# Shaping a nanobody against a DNA polymerase beta-like domain protein

The target is a DNA polymerase beta-like N-terminal domain-containing protein from the Microgenomates group.

Target sequence: MSNSEIARLLRNVAAAYTVKDEQKFHFQIIAYQRAADSIEHATSEVKDLWKEGKLDALAGIGPSIKSHLDELFKTGRVRHFDWVTRGLPASMFKLLEIPTFGPKKAYKLAIEFNLKNAQSVVGDLEKIAKSGRIATLEGFGEKSEQDIVRAIAEYKQGLAKITRMVLPYAYEIASKMVSYLKKSPGVRQVFPLGSLRRMVATVGDIDIAVASSDPKSVIEYFVNYPAATRVKR

Starting nanobody, numbered sequentially along the chain: QVQLQESGGGLVQAGGSLRLSCAASGYTFSGSITGWYRQAPGKEREFVAAILGDVVMDYADSVKGRFTISRDNAKNTVYLQMNSLKPEDTAVYYCAALRGLFTGDIYWGQGTQVTVSS

Predicted structure:
């Protein structure tokens, strides 16, 4: 688990406290936000510090949060975080990734429109905002709805830039593999499939379809691809 | 029984300085987030500053650069150094200490009056 992933988890806990009762839990909110900032800016990976028994090297993080980090690395879960987030829609935490979205706004929109699916929530909310339904909600108006539409559009544009940077690299590898496989006897057509075709945010695997009269020879030719170990990365 | 006792308040001219102190009995500041709140007449109590151990955690935007929170472990005391005081800093200042991470309960001091005159 990277420092960025840990920091996001701690910021989600702070967001959960904010939704529960921002005034009552103000100190907890500060503690988790500051811990997230310290971890994100740490010069060492926190997991490595934990392995070496050196969590005390993290400034601005109290014993309770250090204990939560220890539980996280030992078990993969923190029971206190489960308690703080209980009853909150998982989709609200995805909405927090959108700049200008605070915890209370994210929560209210997720609840009012019954947005339960974190993977689709940004798209679902965009459709709702473009239909004018947010502006009719108490506490919102046409200006705040337009701001939401713009914030979502900018967020999606940022993801598209990341996807384009990852896709050219994955496409280059696929092209080299396609060229290699076309040299195999019996191969008629070769073309990329899977995540490259769907424009997913990152490409974990490269899928290639091969039309061949002799699949065994194609598979044997493929396993001898000179950069096969590098393609697994 | 936990008691937080503030001292160091008073009347000061604008541009002046004061140092508030908070001493604890039945509570140890070293492991818990502690700090200061203030309440002006007719307003809600508002956050001023927080510290955890010797690490400053946050300041309210209205006091950044003018106020400094610190702690003395040997005396089990938290301080608020208030410089360049303004009339809008006039308030009752409360020491606050987190009772428990889970419950969100805060131990409060009795408060000390700070009055900044023109």
């Amino acid at each position: 688990m990277s420092n960025s992933e840990i920091a996001r988890l701690l910021r989600n806990v702070a967001a959960a406290y904010t939704v529960k009762d921002e005034q009552k839990f103000h100190f907890q909110i500060i503690a988790y936000q500051r811990a997230a900032d310290s971890i994100e800016h740490a010069t060492s990976e926190v997991k490595d510090l934990w392995k070496e028994g050196k969590l005390d090297a993290l400034a601005g993080i109290g014993p309770s949060i250090k204990s939560h980090l220890d539980e996280l690395f030992k078990t993969g879960r923190v029971r206190h975080f489960d308690w703080v987030t209980r009853g909150l829609p998982a989709s609200m935490f995805k909405l927090l990734e959108i700049p200008t979205f605070g915890p209370k706004k994210a929560y209210k929109l997720a609840i009012e429109f019954n947005l339960k699916n974190a993977q689709s929530v940004v798209g679902d909310l965009e459709k709702i905002a473009k239909s004018g339904r947010i502006a009719t909600l108490e506490g919102f108006g046409e200006k705040s709805e337009q701001d939401i539409v713009r914030a979502i559009a900018e967020y999606k544009q940022g993801l598209a830039k990341i996807t384009r940077m990852v896709l050219p690299y994955a496409y280059e590898i696929a092209s080299k593999m396609v060229s290699y496989l076309k040299k195999s006897p019996g191969v008629r057509q070769v073309f990329p499939l899977g995540s490259l075709r769907r424009m997913v945010a990152t490409v974990g695997d490269i899928d290639i379809a091969v039309a061949s009269s002799d699949p065994k020879s194609v598979i044997e030719y493929f396993v001898n691809y000179p950069a096969a170990t590098r393609v697994k990365r | 029984q936990v008691q937080l006792q503030e001292s160091g308040g008073g009347l000061v001219q604008a541009g002046g300085s004061l140092r508030l102190s908070c001493a604890a009995s039945g509570y140890t500041f070293s492991g818990s987030i502690t700090g200061w709140y203030r309440q002006a007449p007719g307003k809600e109590r508002e956050f001023v500053a927080a510290i955890l151990g010797d690490v400053v955690m946050d300041y309210a935007d209205s006091v950044k650069g003018r106020f400094t929170i610190s702690r003395d472990n040997a005396k089990n005391t938290v301080y608020l150094q208030m410089n360049s005081l303004k009339p809008e800093d006039t308030a009752v200042y409360y020491c606050a200490a987190l009772r428990g991470l889970f419950t969100g309960d805060i131990y409060w001091g009795q408060g000390t009056q700070v009055t900044v005159s023109s």

Every structure and binding effect described here is computed rather than measured.

## 1. Asp105Lys

If Asp105Lys is introduced, the predicted verdict is a large impairment relative to the reference, the best design so far, which here is the starting nanobody. Asp105, in the binder's CDR3, has no lasting contact with the target, yet the mutant cannot be placed with confidence. Reversing the charge may disturb the loop or its electrostatic surroundings, but the contacts offer no explanation.

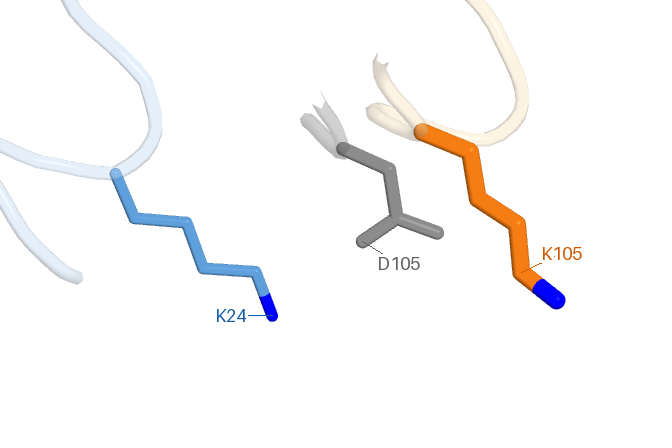
Asp105Lys near target Lys24, with the old side chain in gray, the new one in orange and target residues in blue. In every panel, a dashed line is a polar contact in that particular model; only those that persist from model to model count as bonds in the text.

## 2. Gly31Glu, Thr34Ile and Val55Ile

The mutant carrying Gly31Glu, Thr34Ile and Val55Ile is predicted to associate far less readily than the reference. In CDR1, Gly31 only grazes target Pro63 and Thr34 grazes target Phe27, while Val55 in CDR2 rests against target Gly60. All three swaps add bulk, so crowding is plausible. No reliable binding arrangement emerges, however, and we cannot tell which swap matters.

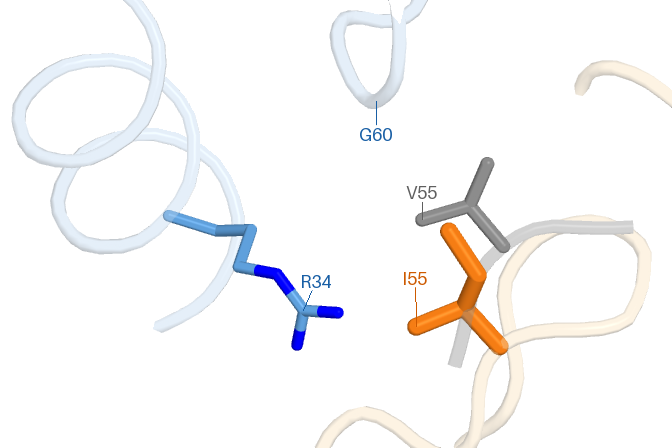
Val55Ile with target Arg34 and Gly60.

## 3. Phe102Glu

Phe102Glu gives a better binder in the prediction. Phe102, in CDR3, lies against target His80. Glutamate keeps that contact, adds packing against target His68 and forms a hydrogen bond with it. The binder's neighboring Leu101 also gains contact with target Ile65.

Histidine can donate a hydrogen bond to a carboxylate, an interaction that a phenyl ring cannot match, and this probably underlies the gain. The mutant becomes the reference.

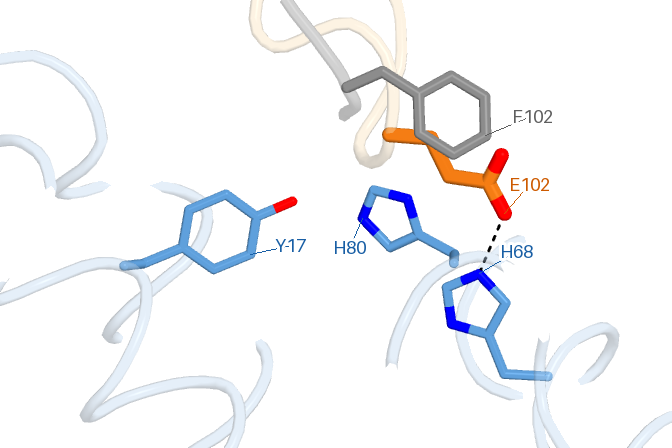
Phe102Glu with target Tyr17, His68 and His80.

## 4. Leu98Tyr

If the binder is given Leu98Tyr, it is expected to bind much worse. Leu98, in CDR3, nestles against Phe27 and Gln28 on a target helix, and with tyrosine there is no trustworthy model of the complex. An aromatic partner for Phe27 sounds attractive, but a long, rigid ring may not fit the space that leucine fills.

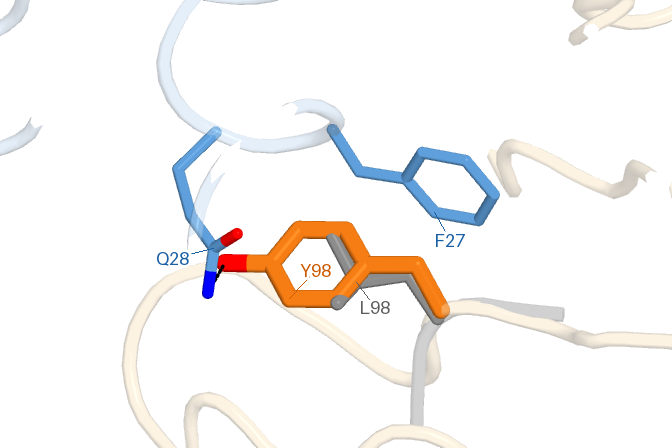
Leu98Tyr with target Phe27 and Gln28.

## 5. Gly35Phe

With Gly35Phe introduced, the computed verdict is a severe impairment. Gly35, listed here with CDR1, makes only glancing contact with target Phe27, and the mutant finds no convincing position on the target. Having no side chain, glycine may be leaving room for the target's ring. A sparse contact need not mean there is a cavity to fill.

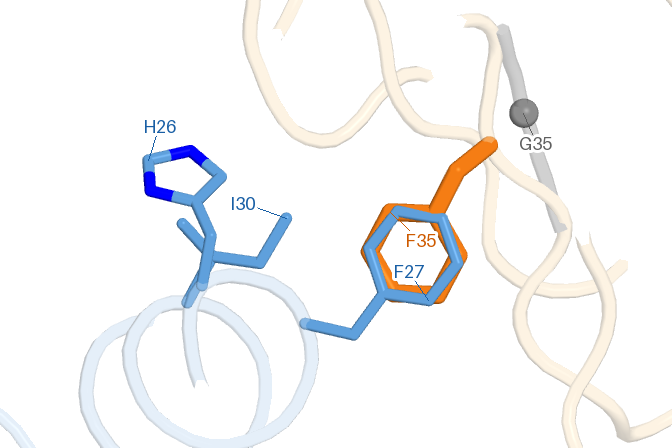
Gly35Phe, laid onto the reference's pose, with target His26, Phe27 and Ile30.

## 6. Ile33Trp, Leu98Ile and Leu101Asn

The mutant with Ile33Trp, Leu98Ile and Leu101Asn is modelled as associating far less readily than the reference, and its placement is uncertain. Ile33 in CDR1 touches target Phe27, Ile30 and Ala31, and Leu98 touches Phe27 and Gln28. Leu101 lies against target Gln28, Tyr32, Ser64 and Ile65, with a backbone hydrogen bond to Gln28.

Tryptophan adds considerable bulk, isoleucine moves a branch nearer the backbone, and asparagine replaces hydrocarbon with an amide. Any of these could spoil close nonpolar packing.

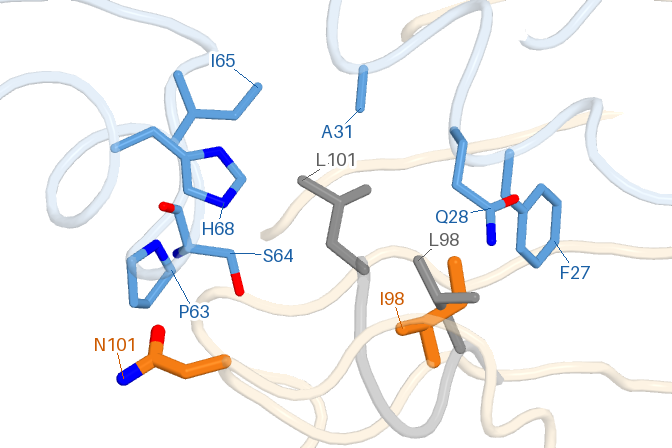
Leu101Asn and Leu98Ile, laid onto the reference's pose, with target residues including Phe27, Gln28, Ser64 and Ile65.

## 7. Ala50Leu, Asp58Tyr and Leu98Phe

Ala50Leu, Asp58Tyr and Leu98Phe together yield a much worse predicted binder. In CDR2, Ala50 meets target Phe27 and Asp58 meets target Ile30, while Leu98 touches Phe27 from CDR3. The mutant has no dependable bound structure. Enlarging three residues around one helix may overfill the interface. The ring at 98 recalls mutant 4, though its share of the loss is unknown.

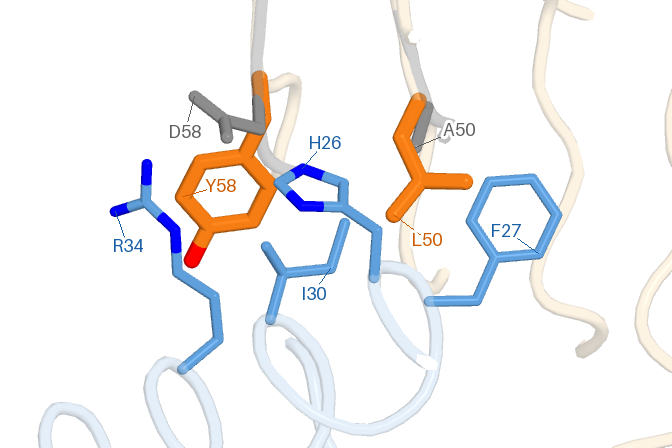
Asp58Tyr and Ala50Leu, laid onto the reference's pose, with target His26, Phe27, Ile30 and Arg34.

## 8. Glu102Phe and Gly104Gln

Given Glu102Phe and Gly104Gln, the binder is predicted to bind far worse, with no credible docking arrangement. The first swap removes the carboxylate that hydrogen bonds to target His68, undoing mutant 3. The second adds a side chain where CDR3 just brushes target Phe25 and Gln28. Losing the hydrogen bond is a likely cost, but this pair cannot show what glutamine contributes.

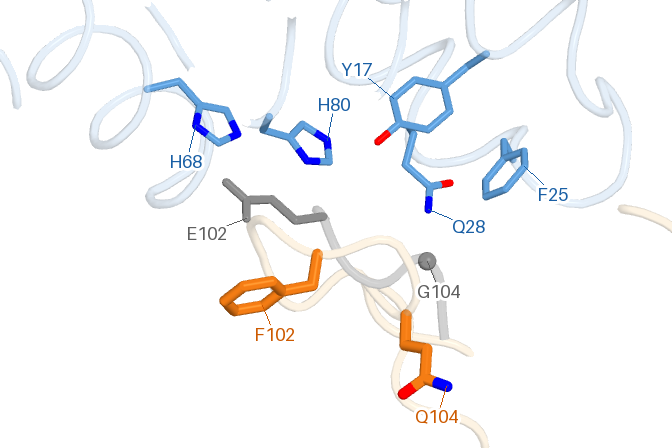
Glu102Phe and Gly104Gln with target Tyr17, Phe25, Gln28, His68 and His80.

## 9. Asp58Trp

If Asp58Trp is introduced, the prediction is a large impairment. Asp58 sits against target Ile30, and the tryptophan mutant cannot be positioned reliably. Although isoleucine is a nonpolar neighbor, an indole may simply be too large here. Removing the negative charge near target His26 and Arg34 could also count against it.

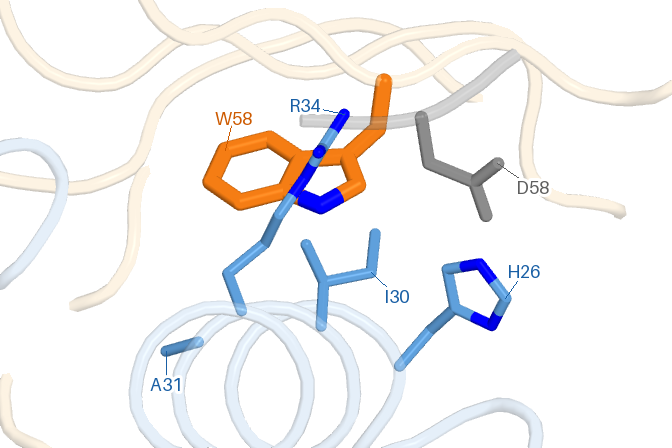
Asp58Trp with target His26, Ile30, Ala31 and Arg34.

## 10. Ala50Glu and Asp58Asn

The mutant combining Ala50Glu and Asp58Asn is expected to associate far less readily than the reference. Again no clear binding mode emerges. Glutamate puts a larger, charged group where a methyl touches target Phe27, and burying such a charge is usually costly. Asparagine preserves the size of the residue beside target Ile30 but removes its charge. Either swap, or both, could be responsible.

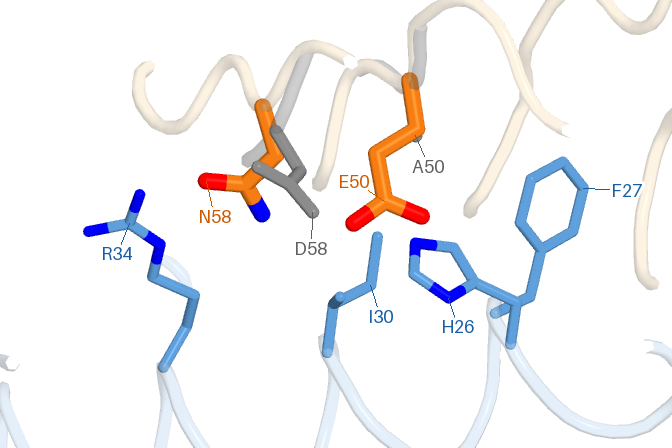
Ala50Glu and Asp58Asn, laid onto the reference's pose, with target His26, Phe27, Ile30 and Arg34.

## 11. Gly100Asp and Gly104Pro

Gly100Asp with Gly104Pro makes a better predicted binder. Both CDR3 positions touch the target only lightly. Residue 100 shifts from target Gln28 to Ser64, and residue 104 adds Lys24 to its faint contacts with Phe25 and Gln28.

The larger change is at the binder's Leu101, which gains backbone hydrogen bonds to target Tyr17 and Ser64 and packing against Ala31. Glu102 loses its packing against target His68 but keeps the hydrogen bond. Replacing two flexible glycines may settle the loop into a shape that seats Leu101 better, though neither swap can be credited alone. Both carry forward in the new reference.

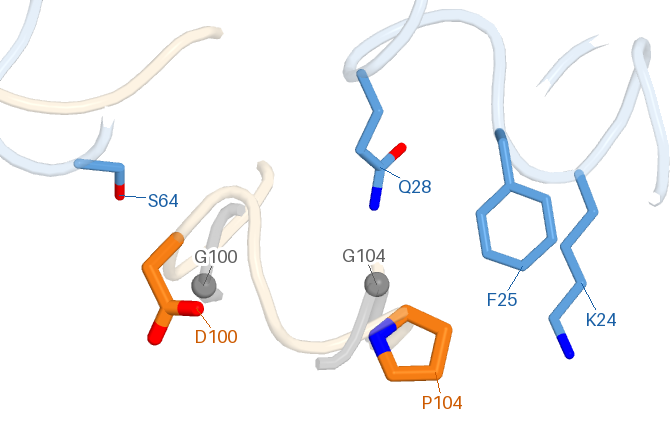
Gly104Pro and Gly100Asp with target Lys24, Phe25, Gln28 and Ser64.

## 12. Ala96Lys

If the binder receives Ala96Lys, it is expected to bind worse. At the base of CDR3, alanine and lysine both contact target Phe27, and the binder's Glu102 even regains packing against target His68. The contacts therefore do not explain the loss. One possibility is that a charged amine is awkward beside Phe27 and near the target's own Lys24.

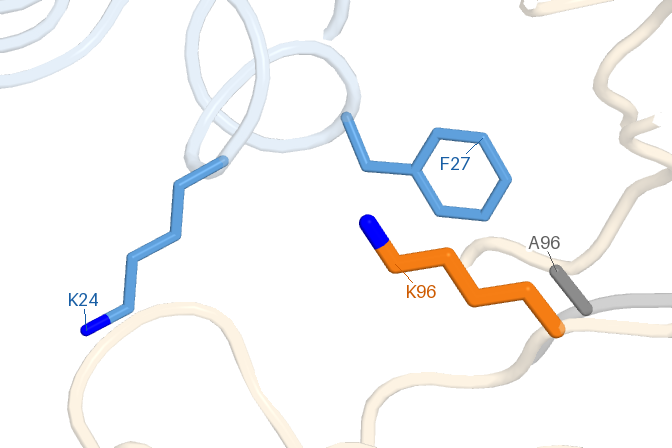
Ala96Lys with target Lys24 and Phe27.

## 13. Glu102Phe

With Glu102Phe introduced alone, the modelled verdict is a large impairment. Phenylalanine rests against target Ser64 and His68, but gives up both the hydrogen bond to His68 and the contact with His80. Elsewhere, the binder's Pro104 gains packing on target Phe25, while Leu52 in CDR2 loses target Gly60 and Ile61.

This reverses mutant 3 in a different loop background, and both comparisons favor glutamate. The histidine pair seems to prefer a polar partner.

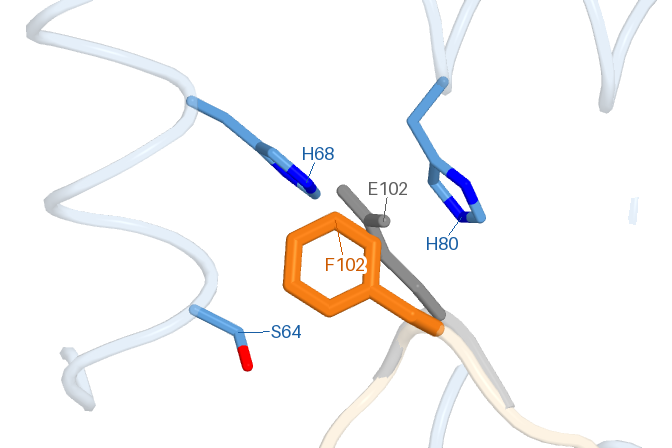
Glu102Phe with target Ser64, His68 and His80.

## 14. Ile33Leu

The Ile33Leu mutant is predicted to associate about as readily as the reference. Both side chains lie against target Phe27 and Ile30. They are isomers of similar hydrophobicity, and this CDR1 site appears indifferent to where the branch falls. With nothing gained, the reference keeps Ile33.

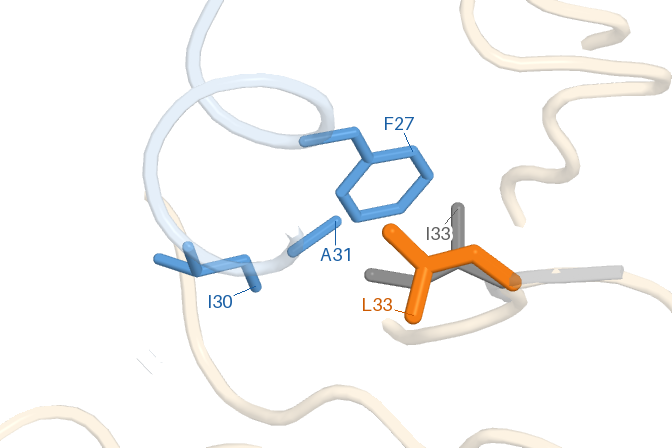
Ile33Leu with target Phe27, Ile30 and Ala31.

## 15. Leu101Glu

Leu101Glu produces a far worse binder in the calculation. Leucine contacts target Gln28, Ala31, Tyr32, Ser64 and Ile65, and its backbone hydrogen bonds to Tyr17 and Ser64. Glutamate keeps Ser64 and Ile65, reaches Gly62 and hydrogen bonds to the Ser64 backbone, but loses Tyr17, Gln28, Ala31 and Tyr32. The binder's Pro104 gains packing on target Phe25.

Leucine apparently bridges two target helices through a largely nonpolar pocket that suits a carboxylate poorly. The residue favored at 102 is thus disfavored just one position away.

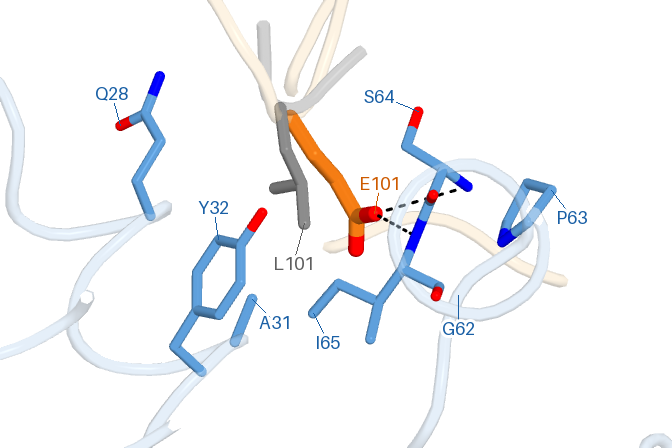
Leu101Glu with target Gln28, Ala31, Tyr32, Gly62, Pro63, Ser64 and Ile65.

## 16. Ile33Val, Asp58Glu and Ile106Lys

If the binder is given Ile33Val, Asp58Glu and Ile106Lys, it is predicted to bind better. The smaller Val33 keeps target Phe27 but loses Ile30. Glu58 retains contact with Ile30 and adds a hydrogen bond to target His26, presumably thanks to its extra methylene.

In CDR3, Ile106 merely skims target Lys24, whereas Lys106 hydrogen bonds to that residue's backbone and lies against Phe27. Lysine offers both a hydrocarbon stem and a terminal donor. The binder's Pro104 also gains packing on target Phe25. The new hydrogen bonds may outweigh the lost contact, but no swap is tested separately. All three are kept.

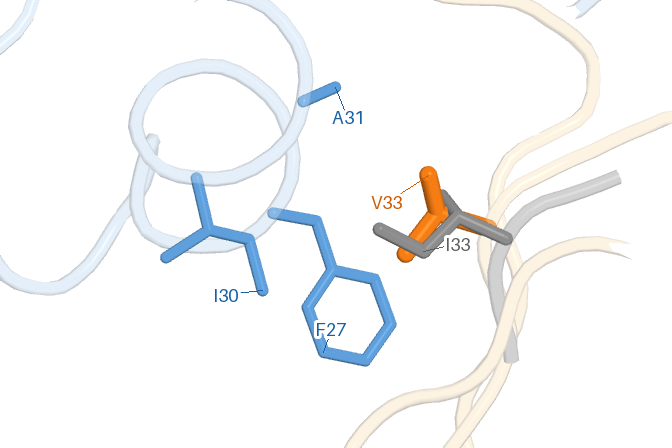
Ile33Val with target Phe27, Ile30 and Ala31.

## What this target asks of a binder

The best design is mutant 16, which carries Ile33Val, Asp58Glu, Gly100Asp, Phe102Glu, Gly104Pro and Ile106Lys. Its interface is modelled with confidence, and it is predicted to bind far better than the starting nanobody.

Final sequence: QVQLQESGGGLVQAGGSLRLSCAASGYTFSGSVTGWYRQAPGKEREFVAAILGDVVMEYADSVKGRFTISRDNAKNTVYLQMNSLKPEDTAVYYCAALRDLETPDKYWGQGTQVTVSS

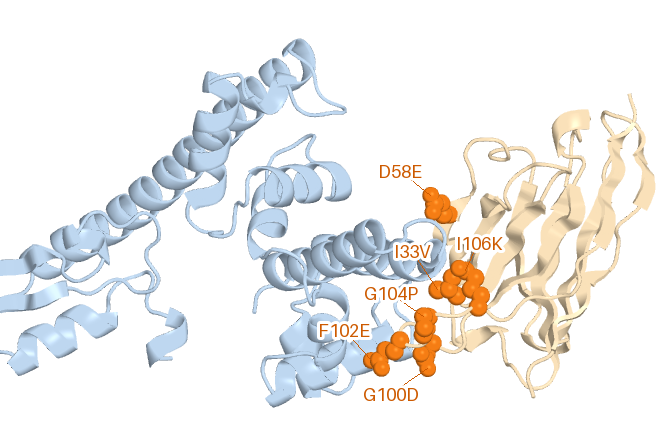
The final complex, with the target in pale blue, the binder in pale orange and the side chains that differ from the start as orange spheres.

The predictions favor a close, mostly nonpolar fit around target Phe27. The binder supplies it through Val33, Ala50, Ala96, Leu98, the stem of Lys106, and framework residues Tyr37 and Phe47. Position 33 appears to accept several branched aliphatic residues, while the results favor keeping Gly35, Ala50, Ala96 and Leu98. A second anchor, Leu101, favors a hydrophobic side chain among target Ala31, Tyr32 and Ile65.

Around this core, the models favor well-placed hydrogen bonds. Glu102 pairs with target His68, Glu58 with His26, and Lys106 with the Lys24 backbone, although only Glu102 is tested alone. The backbones of binder Val56 and Met57 engage target Arg34, and that of Thr103 engages Gln28. Asp100 and Pro104 are favored as a pair, perhaps for shaping CDR3.

The predictions argue against new aromatic bulk at binder positions 35, 58 and 98, lysine at 96 or 105, glutamate at 101, and phenylalanine at 102.